# Single-residue edits to an antibody Fv modelled against a halobacterial ASCH domain protein

The target is an ASCH domain-containing protein from Halobacteria, possibly a single domain of it: MPVSLDDESRVSIPSSVLTEIAALTRTQSEHVQTELQKITSAGYTPSKFVYKQYGDLKVFRCGDDVRMFGVILENIEVVDEFDHLVILLEVSEHDYQQAGVTKTQAREIQRRFGTIESEDEFWDELEGSVFDYDDITSIFE

The starting binder is an antibody Fv: VH: EVQLVQSGAEVKKPGASVKVSCKASGYINLNDFIHWVRQAPGQGLEWMGRIFYFNGKTNYAQKFQGRVTMTRDTSISTAYMELSRLRSDDTAVYYCARNLRPYWGQGTLVTVSS VL: QSVLTQPPSVSEAPRQRVTISCSGSSSNIGGYRVHWYQQLPGKAPKLLIYYASVRPAGVSDRFSGSKSGTSASLAISGLQSEDEADYYCAAWDSSLNSVVFGGGTKLTVL

Predicted structure:
């Protein structure tokens, strides 16, 4: 049985990150939207789009000068509707050395989600919306 | 948990407009959608649209496009739904809901009659 | 007519199990999140199940949800008189660019 889609991903965008995106230029914001749409496209894992990483901290490149910093949770078994989640932590023009986010923070997030044994615990830990491809289109348009 | 309190019942004539408010008792996360759903007497639930609370971007059901306007005021934790050119079949209870999760408002009855 | 199809009513004896079906298409249930709502008479709808199978805090484990293909199902075990209500399924529909609801199912506990 051919399975053409399979890898479904979502993004968690905390309010602090929404504020950072809103402070970008229109062109920079469009690059962020494009990268988020790639991440949430069916048939891809978020790891395909990682530009750099520092332990559990993943960096995505949005055009020439903007970075998204986040954590990737892969192969989530407690949730049926998607396989992967990118939890954003920061969006800025900073390199890791000047970023406000650390690999210790990313490691702690991985640890907390790694102890989750049920779908209820997963959604309780996450708090807030996850966004799919259509949601990303709606938020920026 | 945060509760949503809606404005009171309204009686309107055909052709008028109504604006229903939906105020959170506390804080609404900026990354939430606020949805509006209505229910005519004896009928099922009908989705009208949603607003992304952070930036006010909206997504309306096609049936209401051109007649509905959803807005919000983040300074007072309030979302609004305005429906114009009312007709008798717009008589319904109007609900607001945060991400369609357990934070539904209590409902606002809007009666449209001549 | 509702985009999602539910039986208009179901009934079952106390302490038994009932299943409420929700039938859709590839443009909605087939690709998107499914939610279930309980509406007691005269009350606002209450979320029972989101993302097909997740119970929010405060919802009894007697309620369970599942999804397969283009259909979803709500199961209620250990039926009690307070379960008498209308039950609605909901999902995003990409062809309509909207949330769609089922027509609702009235549950009677006999």
């Amino acid at each position: 049985m051919p399975v053409s889609l399979d890898d479904e991903s979502r993004v968690s965008i905390p309010s602090s990150v929404l504020t950072e995106i809103a402070a970008l230029t229109r062109t920079q914001s469009e690059h962020v939207q494009t990268e988020l749409q790639k991440i949430t496209s069916a048939g891809y894992t978020p790891s395909k789009f990682v530009y750099k990483q520092y332990g559990d901290l993943k960096v995505f490149r949005c055009g020439d000068d903007v970075r998204m910093f986040g954590v990737i949770l892969e192969n989530i078994e407690v949730v049926d509707e998607f396989d992967h989640l990118v939890i954003l932590l920061e969006v800025s023009e900073h390199d890791y050395q000047q970023a406000g986010v650390t690999k210790t923070q990313a490691r702690e997030i991985q640890r907390r989600f790694g102890t989750i044994e049920s779908e209820d615990e997963f959604w309780d830990e996450l708090e807030g919306s996850v966004f799919d491809y259509d949601d990303i289109t709606s938020i920026f348009e | 948990e945060v509760q949503l309190v809606q404005s009171g019942a309204e009686v309107k004539k055909p052709g008028a407009s109504v604006k229903v408010s939906c105020k959170a008792s506390g804080y609404i996360n900026l990354n939430d959608f606020i949805h509006w759903v209505r229910q005519a007497p004896g009928q099922g639930l009908e989705w009208m649209g949603r607003i992304f609370y952070f930036n006010g971007k909206t997504n309306y059901a096609q049936k209401f496009q051109g007649r509905v306007t959803m807005t919000r005021d983040t300074s007072i934790s309030t979302a609004y739904m305005e429906l114009s050119r009312l007709r008798s079949d717009d008589t319904a209870v109007y609900y607001c809901a945060r991400n369609l999760r357990p934070y539904w408002g209590q409902g606002t009855l809007v009666t449209v009659s001549s | 007519q509702s985009v999602l199809t539910q039986p208009p009513s179901v009934s079952e004896a106390p302490r038994q199990r009932v299943t409420i079906s929700c039938s859709g298409s590839s443009s909605n249930i087939g690709g998107y999140r499914v939610h279930w709502y309980q509406q007691l008479p005269g009350k606002a709808p209450k979320l029972l199940i989101y993302y097909a199978s997740v119970r929010p805090a405060g919802v009894s484990d007697r309620f369970s949800g599942s999804k397969s293909g283009t259909s979803a199902s709500l199961a209620i075990s250990g039926l009690q008189s307070e379960d008498e209500a209308d039950y609605y399924c909901a999902a995003w529909d990409s062809s309509l660019n909207s949330v769609v609801f089922g027509g609702g199912t009235k549950l009677t506990v006999l």

Binder residues are prefixed H: (heavy chain) or L: (light chain), and target residues have no prefix. Numbering is sequential along each chain. All structures and binding effects described here come from computation, and none has been measured.

The site joins the helix bearing Ser15, Leu18 and Thr19 to the acidic C-terminal region, from Glu119 to Glu141, and a loop containing Glu81. Initially, the heavy chain covers Leu18, Phe131 and Ile139, while the light chain meets Glu81, Glu119, Trp123 and Asp134. Each mutant is built on, and compared with, the baseline, meaning the best design so far.

## H:K57N

In CDR-H2, H:Lys57 lies against Glu141 and hydrogen-bonds to its backbone. Replacing it with asparagine is predicted to boost binding, and the mutant becomes the baseline.

H:Asn57 keeps these contacts and also bonds to the backbone of Ser138, suggesting that a compact amide suits this stretch of main chain better than a long, flexible amine. Elsewhere, H:Leu100 settles against Ser129 as H:Asn99 loses its hydrogen bond to that residue.

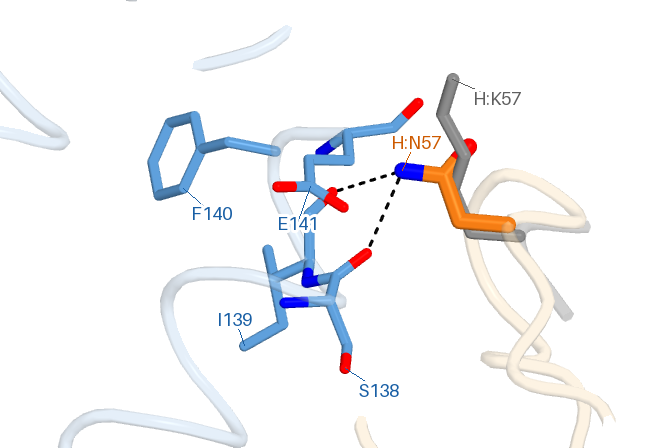
H:K57N near Ser138, Ile139, Phe140 and Glu141, with the old side chain gray, the new one orange and the target residues blue. In every panel, a dashed line is a polar contact in that particular model; the text counts only contacts that most of the models share.

## H:Y27L

H:Tyr27, in CDR-H1, has no persistent contact with the target. With leucine in its place, the modelled interface deteriorates, so tyrosine stays.

H:Leu27 does not engage the target either, leaving the loss unexplained by contacts. The ring may help support the loop's shape.

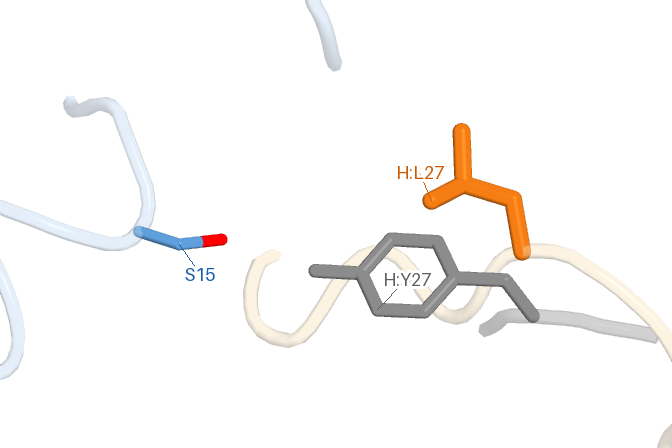
H:Y27L, shown with target Ser15.

## L:Y51A

This edit removes the ring of L:Tyr51, a CDR-L2 residue that rests on Trp123 in the baseline. The change is computed to be unfavorable and is dropped.

L:Ala51 only grazes Glu81 and Glu119, although H:Asn31 gains contact with Gly128. A methyl group probably cannot replace the broad surface that tyrosine offers the tryptophan.

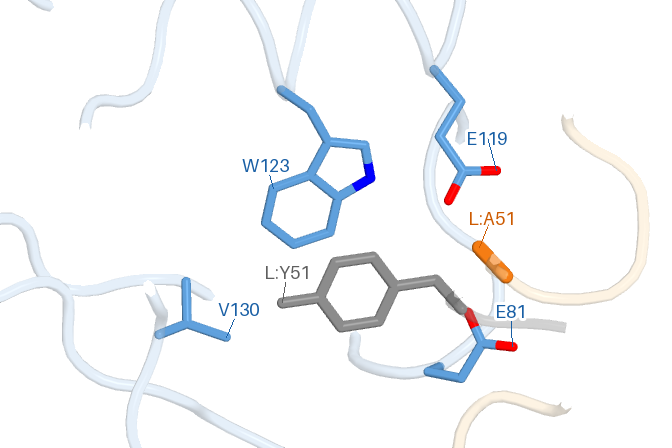
L:Y51A among Glu81, Glu119, Trp123 and Val130.

## H:R50P

H:Arg50 of CDR-H2 forms a salt bridge with Asp135. Proline here is predicted to diminish binding sharply, and arginine is retained.

The mutant cannot be placed on the target with confidence. Proline removes the positive charge and also constrains the backbone, so either lost pairing or a distorted CDR-H2 could be responsible.

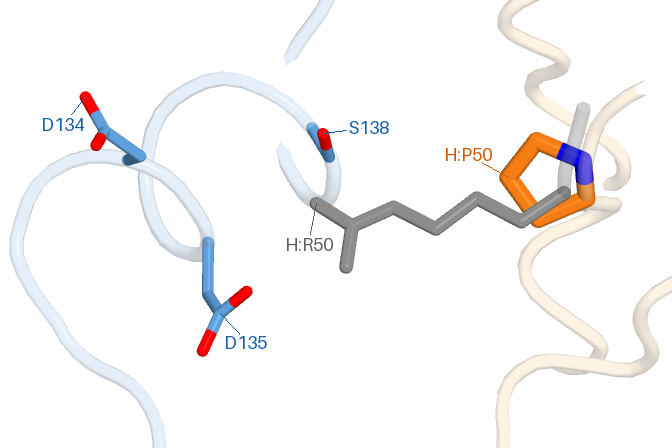
H:R50P beside Asp134, Asp135 and Ser138.

## H:N55R

Also in CDR-H2, H:Asn55 hydrogen-bonds to the backbone of Ile139. When it becomes arginine, predicted binding is greatly reduced, and the baseline stands.

No reliable binding arrangement emerges. Although a positive charge might seem suited to an acidic target, this position appears to need a short polar group at the right distance from the main chain.

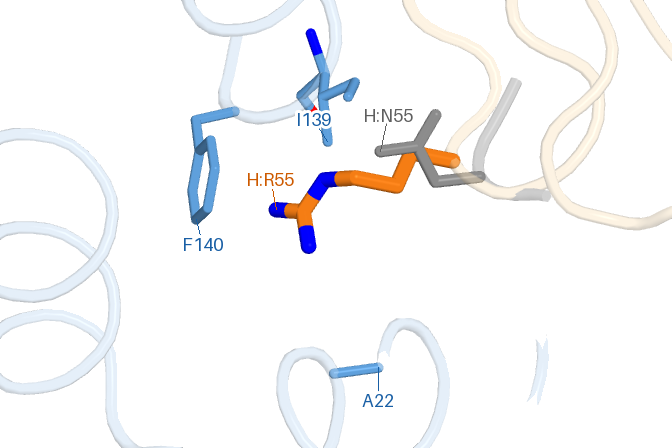
H:N55R with Ala22, Ile139 and Phe140.

## H:N57T

H:Asn57, which bonds to the backbone of Ser138 and Glu141 and leans on Glu141, is changed to threonine. The edit is predicted to impair binding and is not kept.

H:Thr57 merely brushes Ser138, Ile139 and Glu141, while H:Phe33 picks up contact with Ile139. Threonine is polar, but its hydroxyl probably falls short of the backbone groups that the amide reaches.

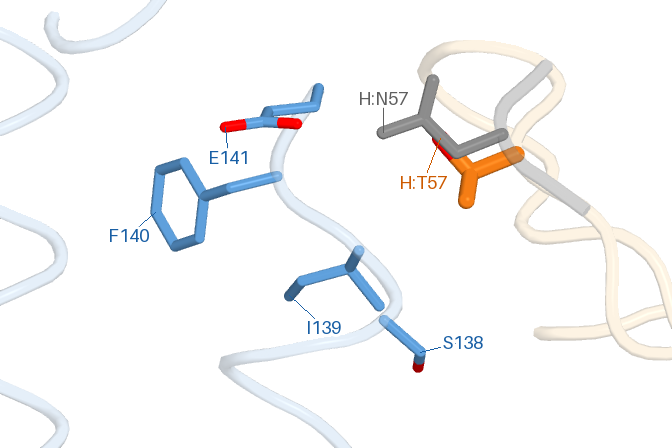
H:N57T alongside the segment from Ser138 to Glu141.

## H:F33A

In CDR-H1, H:Phe33 sits against Phe131 and Ser138. Truncation to alanine is computed to be strongly unfavorable, so phenylalanine remains.

The model finds no dependable pose for this mutant. Removing the ring likely leaves a gap over Phe131, in the hydrophobic part of the site.

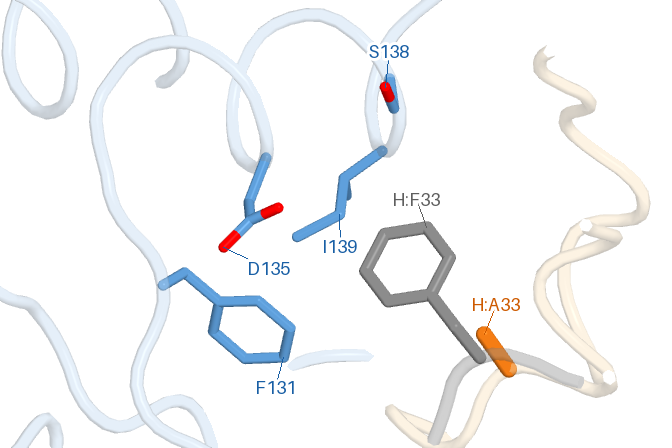
H:F33A, with the mutant laid onto the earlier design's pose, near Phe131, Asp135, Ser138 and Ile139.

## H:F54Y

H:Phe54 of CDR-H2 covers Leu18, Thr19 and Ala22 on the target helix, and tyrosine adds a hydroxyl to its ring. The modelled interface deteriorates severely, and the edit is rejected.

Again, the pose is uncertain. The ring may fit too snugly to admit an extra atom, especially a polar one that would need a hydrogen-bond partner.

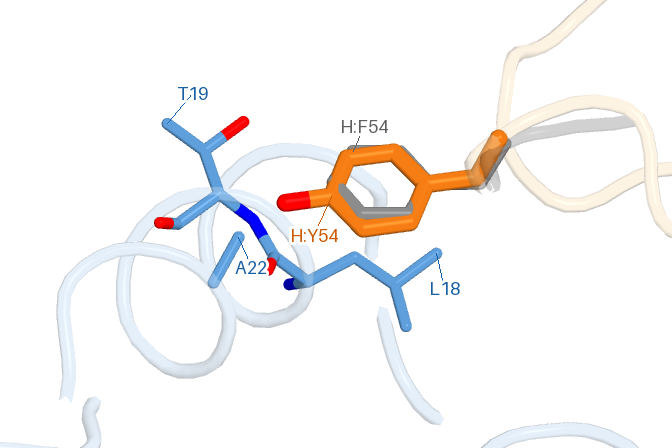
H:F54Y, with the mutant superimposed on the earlier design's pose, beside Leu18, Thr19 and Ala22.

## H:N57V

Valine, similar in shape to threonine but nonpolar, replaces H:Asn57 at its contacts with Ser138 and Glu141. Predicted binding is reduced, and asparagine stays.

H:Val57 still touches Glu141, but its side chain cannot hydrogen-bond, which plausibly accounts for the loss. H:Phe33 gains contact with Ile139, and H:Leu100 parts from Ser129.

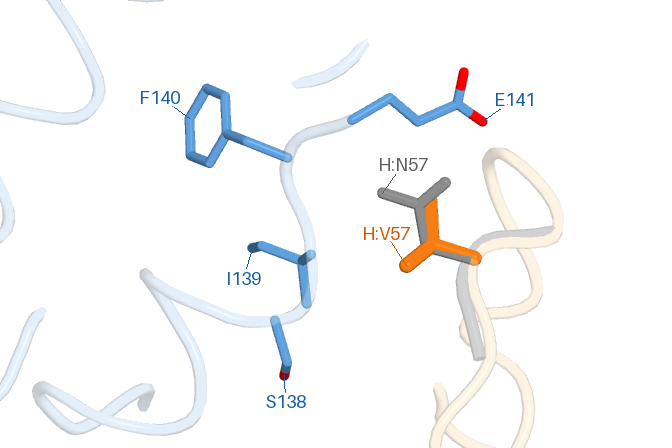
H:N57V next to Ser138, Ile139, Phe140 and Glu141.

## H:F54W

Tryptophan takes the place of H:Phe54 over Leu18, Thr19 and Ala22. This edit is predicted to impair binding substantially, leaving the baseline as it is.

H:Trp54 retains Leu18 and Ala22 but loses Thr19. Taken with the tyrosine mutant, this suggests that the helix surface accommodates a plain phenyl ring better than a larger, more polar aromatic group.

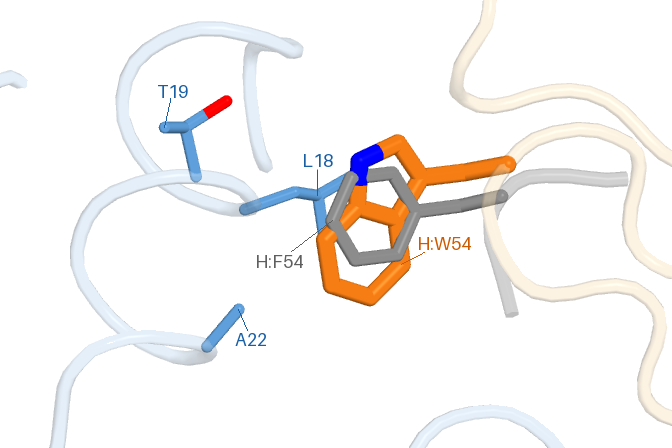
H:F54W against Leu18, Thr19 and Ala22.

## L:R33N

L:Arg33, in CDR-L1, lies against Glu81. Exchanging it for asparagine is computed to be highly unfavorable, and arginine is kept.

L:Asn33 still touches Glu81, so the contacts do not account for so large an effect. One possibility is that the positive charge complements this acidic surface even without a persistent salt bridge.

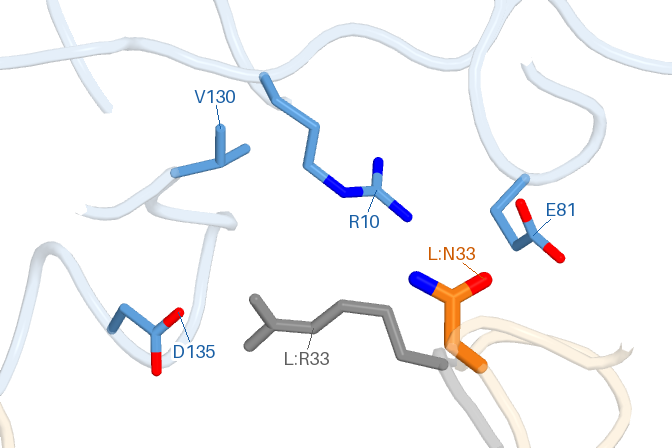
L:R33N amid Arg10, Glu81, Val130 and Asp135.

## H:L100S

In CDR-H3, H:Leu100 rests on Gly128 and Ser129. With serine substituted, the modelled interface improves, and the new baseline is H:K57N + H:L100S.

H:Ser100 touches only Gly128, which H:Asn29 now also reaches. This target loop offers leucine little hydrophobic surface, and a small polar residue may let the neighboring CDR-H1 approach more closely.

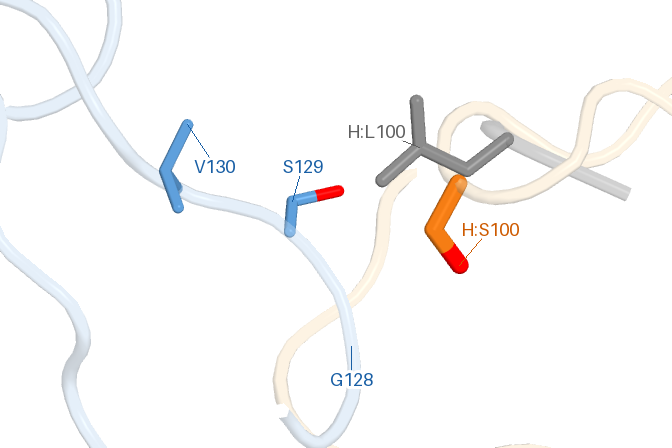
H:L100S by Gly128, Ser129 and Val130.

## L:Y32P

L:Tyr32 of CDR-L1 hydrogen-bonds to Asp134. Changing it to proline is predicted to improve binding, and the edit joins the baseline.

L:Pro32 has no lasting target contact of its own, but the pose shifts. L:Arg33 forms a salt bridge with Asp132, H:Asn99 bonds to Asp135, and H:Phe33 meets Ile139. In exchange, H:Leu30 leaves Ser15, H:Asn59 loses its hydrogen bond to Ser138, and H:Arg101 loses a salt bridge with Asp124. The benefit therefore seems indirect: removing the ring or stiffening the loop may bring L:Arg33 up to the aspartates.

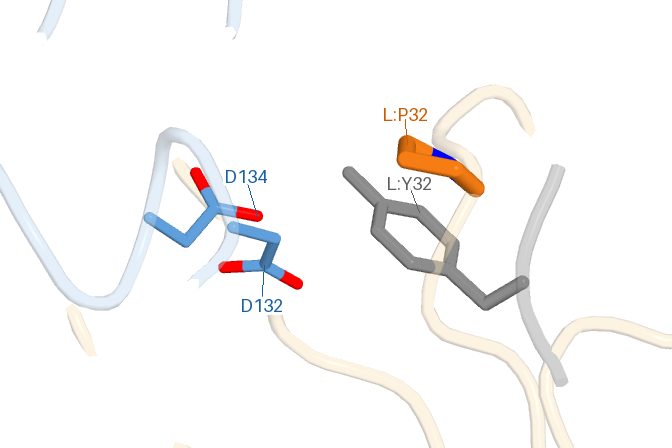
L:Y32P near Asp132 and Asp134.

## H:N57F

In the shifted pose, H:Asn57 bonds to the backbone of Ile139 and still touches Glu141. Phenylalanine at this position is predicted to diminish binding and is not adopted.

H:Phe57 spreads across Ile139, Phe140 and Glu141 without a hydrogen bond. Elsewhere, H:Asn29 bonds to Ser129, H:Arg50 bonds to the backbone of Asp134, and H:Asn31 contacts Phe131. These gains apparently fail to compensate, consistent with the threonine and valine mutants, which also give up the backbone bonding.

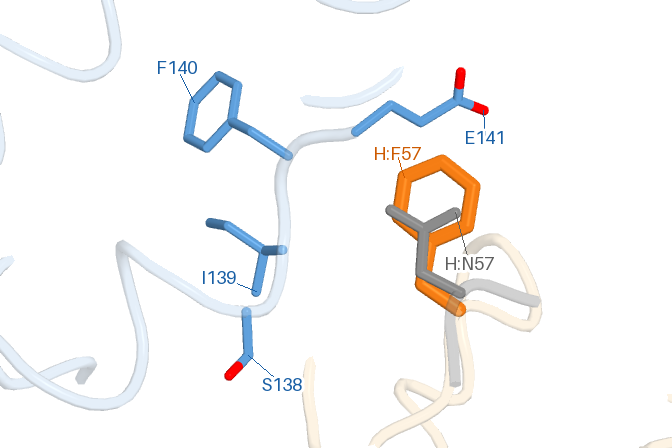
H:N57F along Ser138, Ile139, Phe140 and Glu141.

## H:R101E

H:Arg101, in CDR-H3, lies against Trp123, and glutamate reverses its charge. Predicted binding is much reduced, so arginine is retained.

H:Glu101 makes no sustained target contact, and the pose moves. H:Leu30, H:Asn31 and H:Phe54 gain contact with Ser15, Phe131 and Ala22, respectively. However, H:Asp32 leaves Ser129, and the hydrogen bonds from H:Asn99 to Asp135 and from L:Tyr50 to Glu81 disappear. Repulsion from the acidic surface, together with lost packing on the tryptophan, is a likely cause.

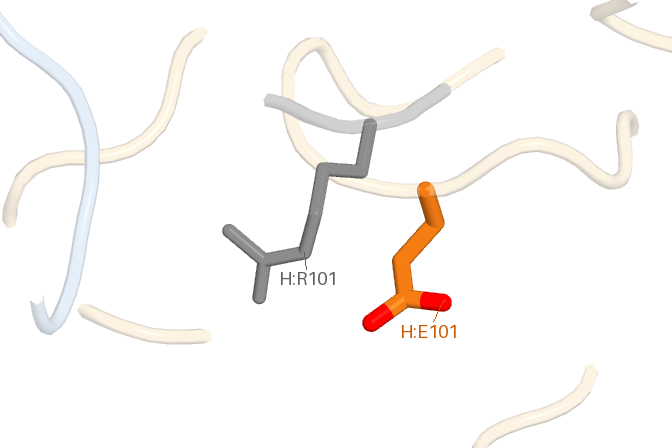
H:R101E, with the old binder laid onto the new pose and no target residue close enough to be drawn.

## The resulting design

The best design is H:K57N + H:L100S + L:Y32P. Its interface is modelled with confidence, and its predicted binding is greatly improved over that of the starting Fv.

Its sequence is: VH: EVQLVQSGAEVKKPGASVKVSCKASGYINLNDFIHWVRQAPGQGLEWMGRIFYFNGNTNYAQKFQGRVTMTRDTSISTAYMELSRLRSDDTAVYYCARNSRPYWGQGTLVTVSS VL: QSVLTQPPSVSEAPRQRVTISCSGSSSNIGGPRVHWYQQLPGKAPKLLIYYASVRPAGVSDRFSGSKSGTSASLAISGLQSEDEADYYCAAWDSSLNSVVFGGGTKLTVL

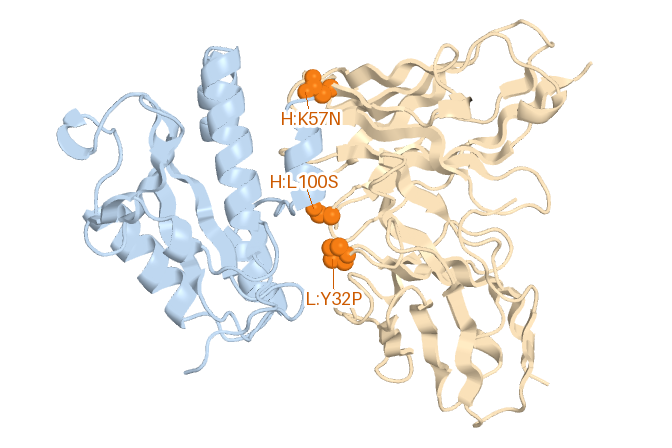
The final complex, with the target pale blue, the binder pale orange and side chains that differ from the start as orange spheres.

## What the predictions favor

The predictions favor an aromatic core, with H:Phe33 and H:Phe52 over Phe131 and Ile139, and H:Phe54 on Leu18 and Thr19. H:Phe52 is untested, but shrinking H:Phe33 or enlarging H:Phe54 is very costly. Beside this core, asparagines at H:55 and H:57 suit the backbone around Ile139, where the longer, branched and aromatic alternatives tried all fare worse.

Around the core, the models prefer positive charge: L:Arg33 pairs with Asp132 and Asp135, H:Arg50 bonds to Ser138, and H:Arg101 lies on Trp123. They also favor tyrosine at L:51, which ends up against Arg10, Glu81 and Asp132. Small serine at H:100 and proline at L:32 appear to help by letting other residues engage.

The changes to avoid are removing or reversing those charges, trading backbone hydrogen bonds for bulk, and stripping aromatic rings from the core, L:51 or even H:27, which has no steady target contact.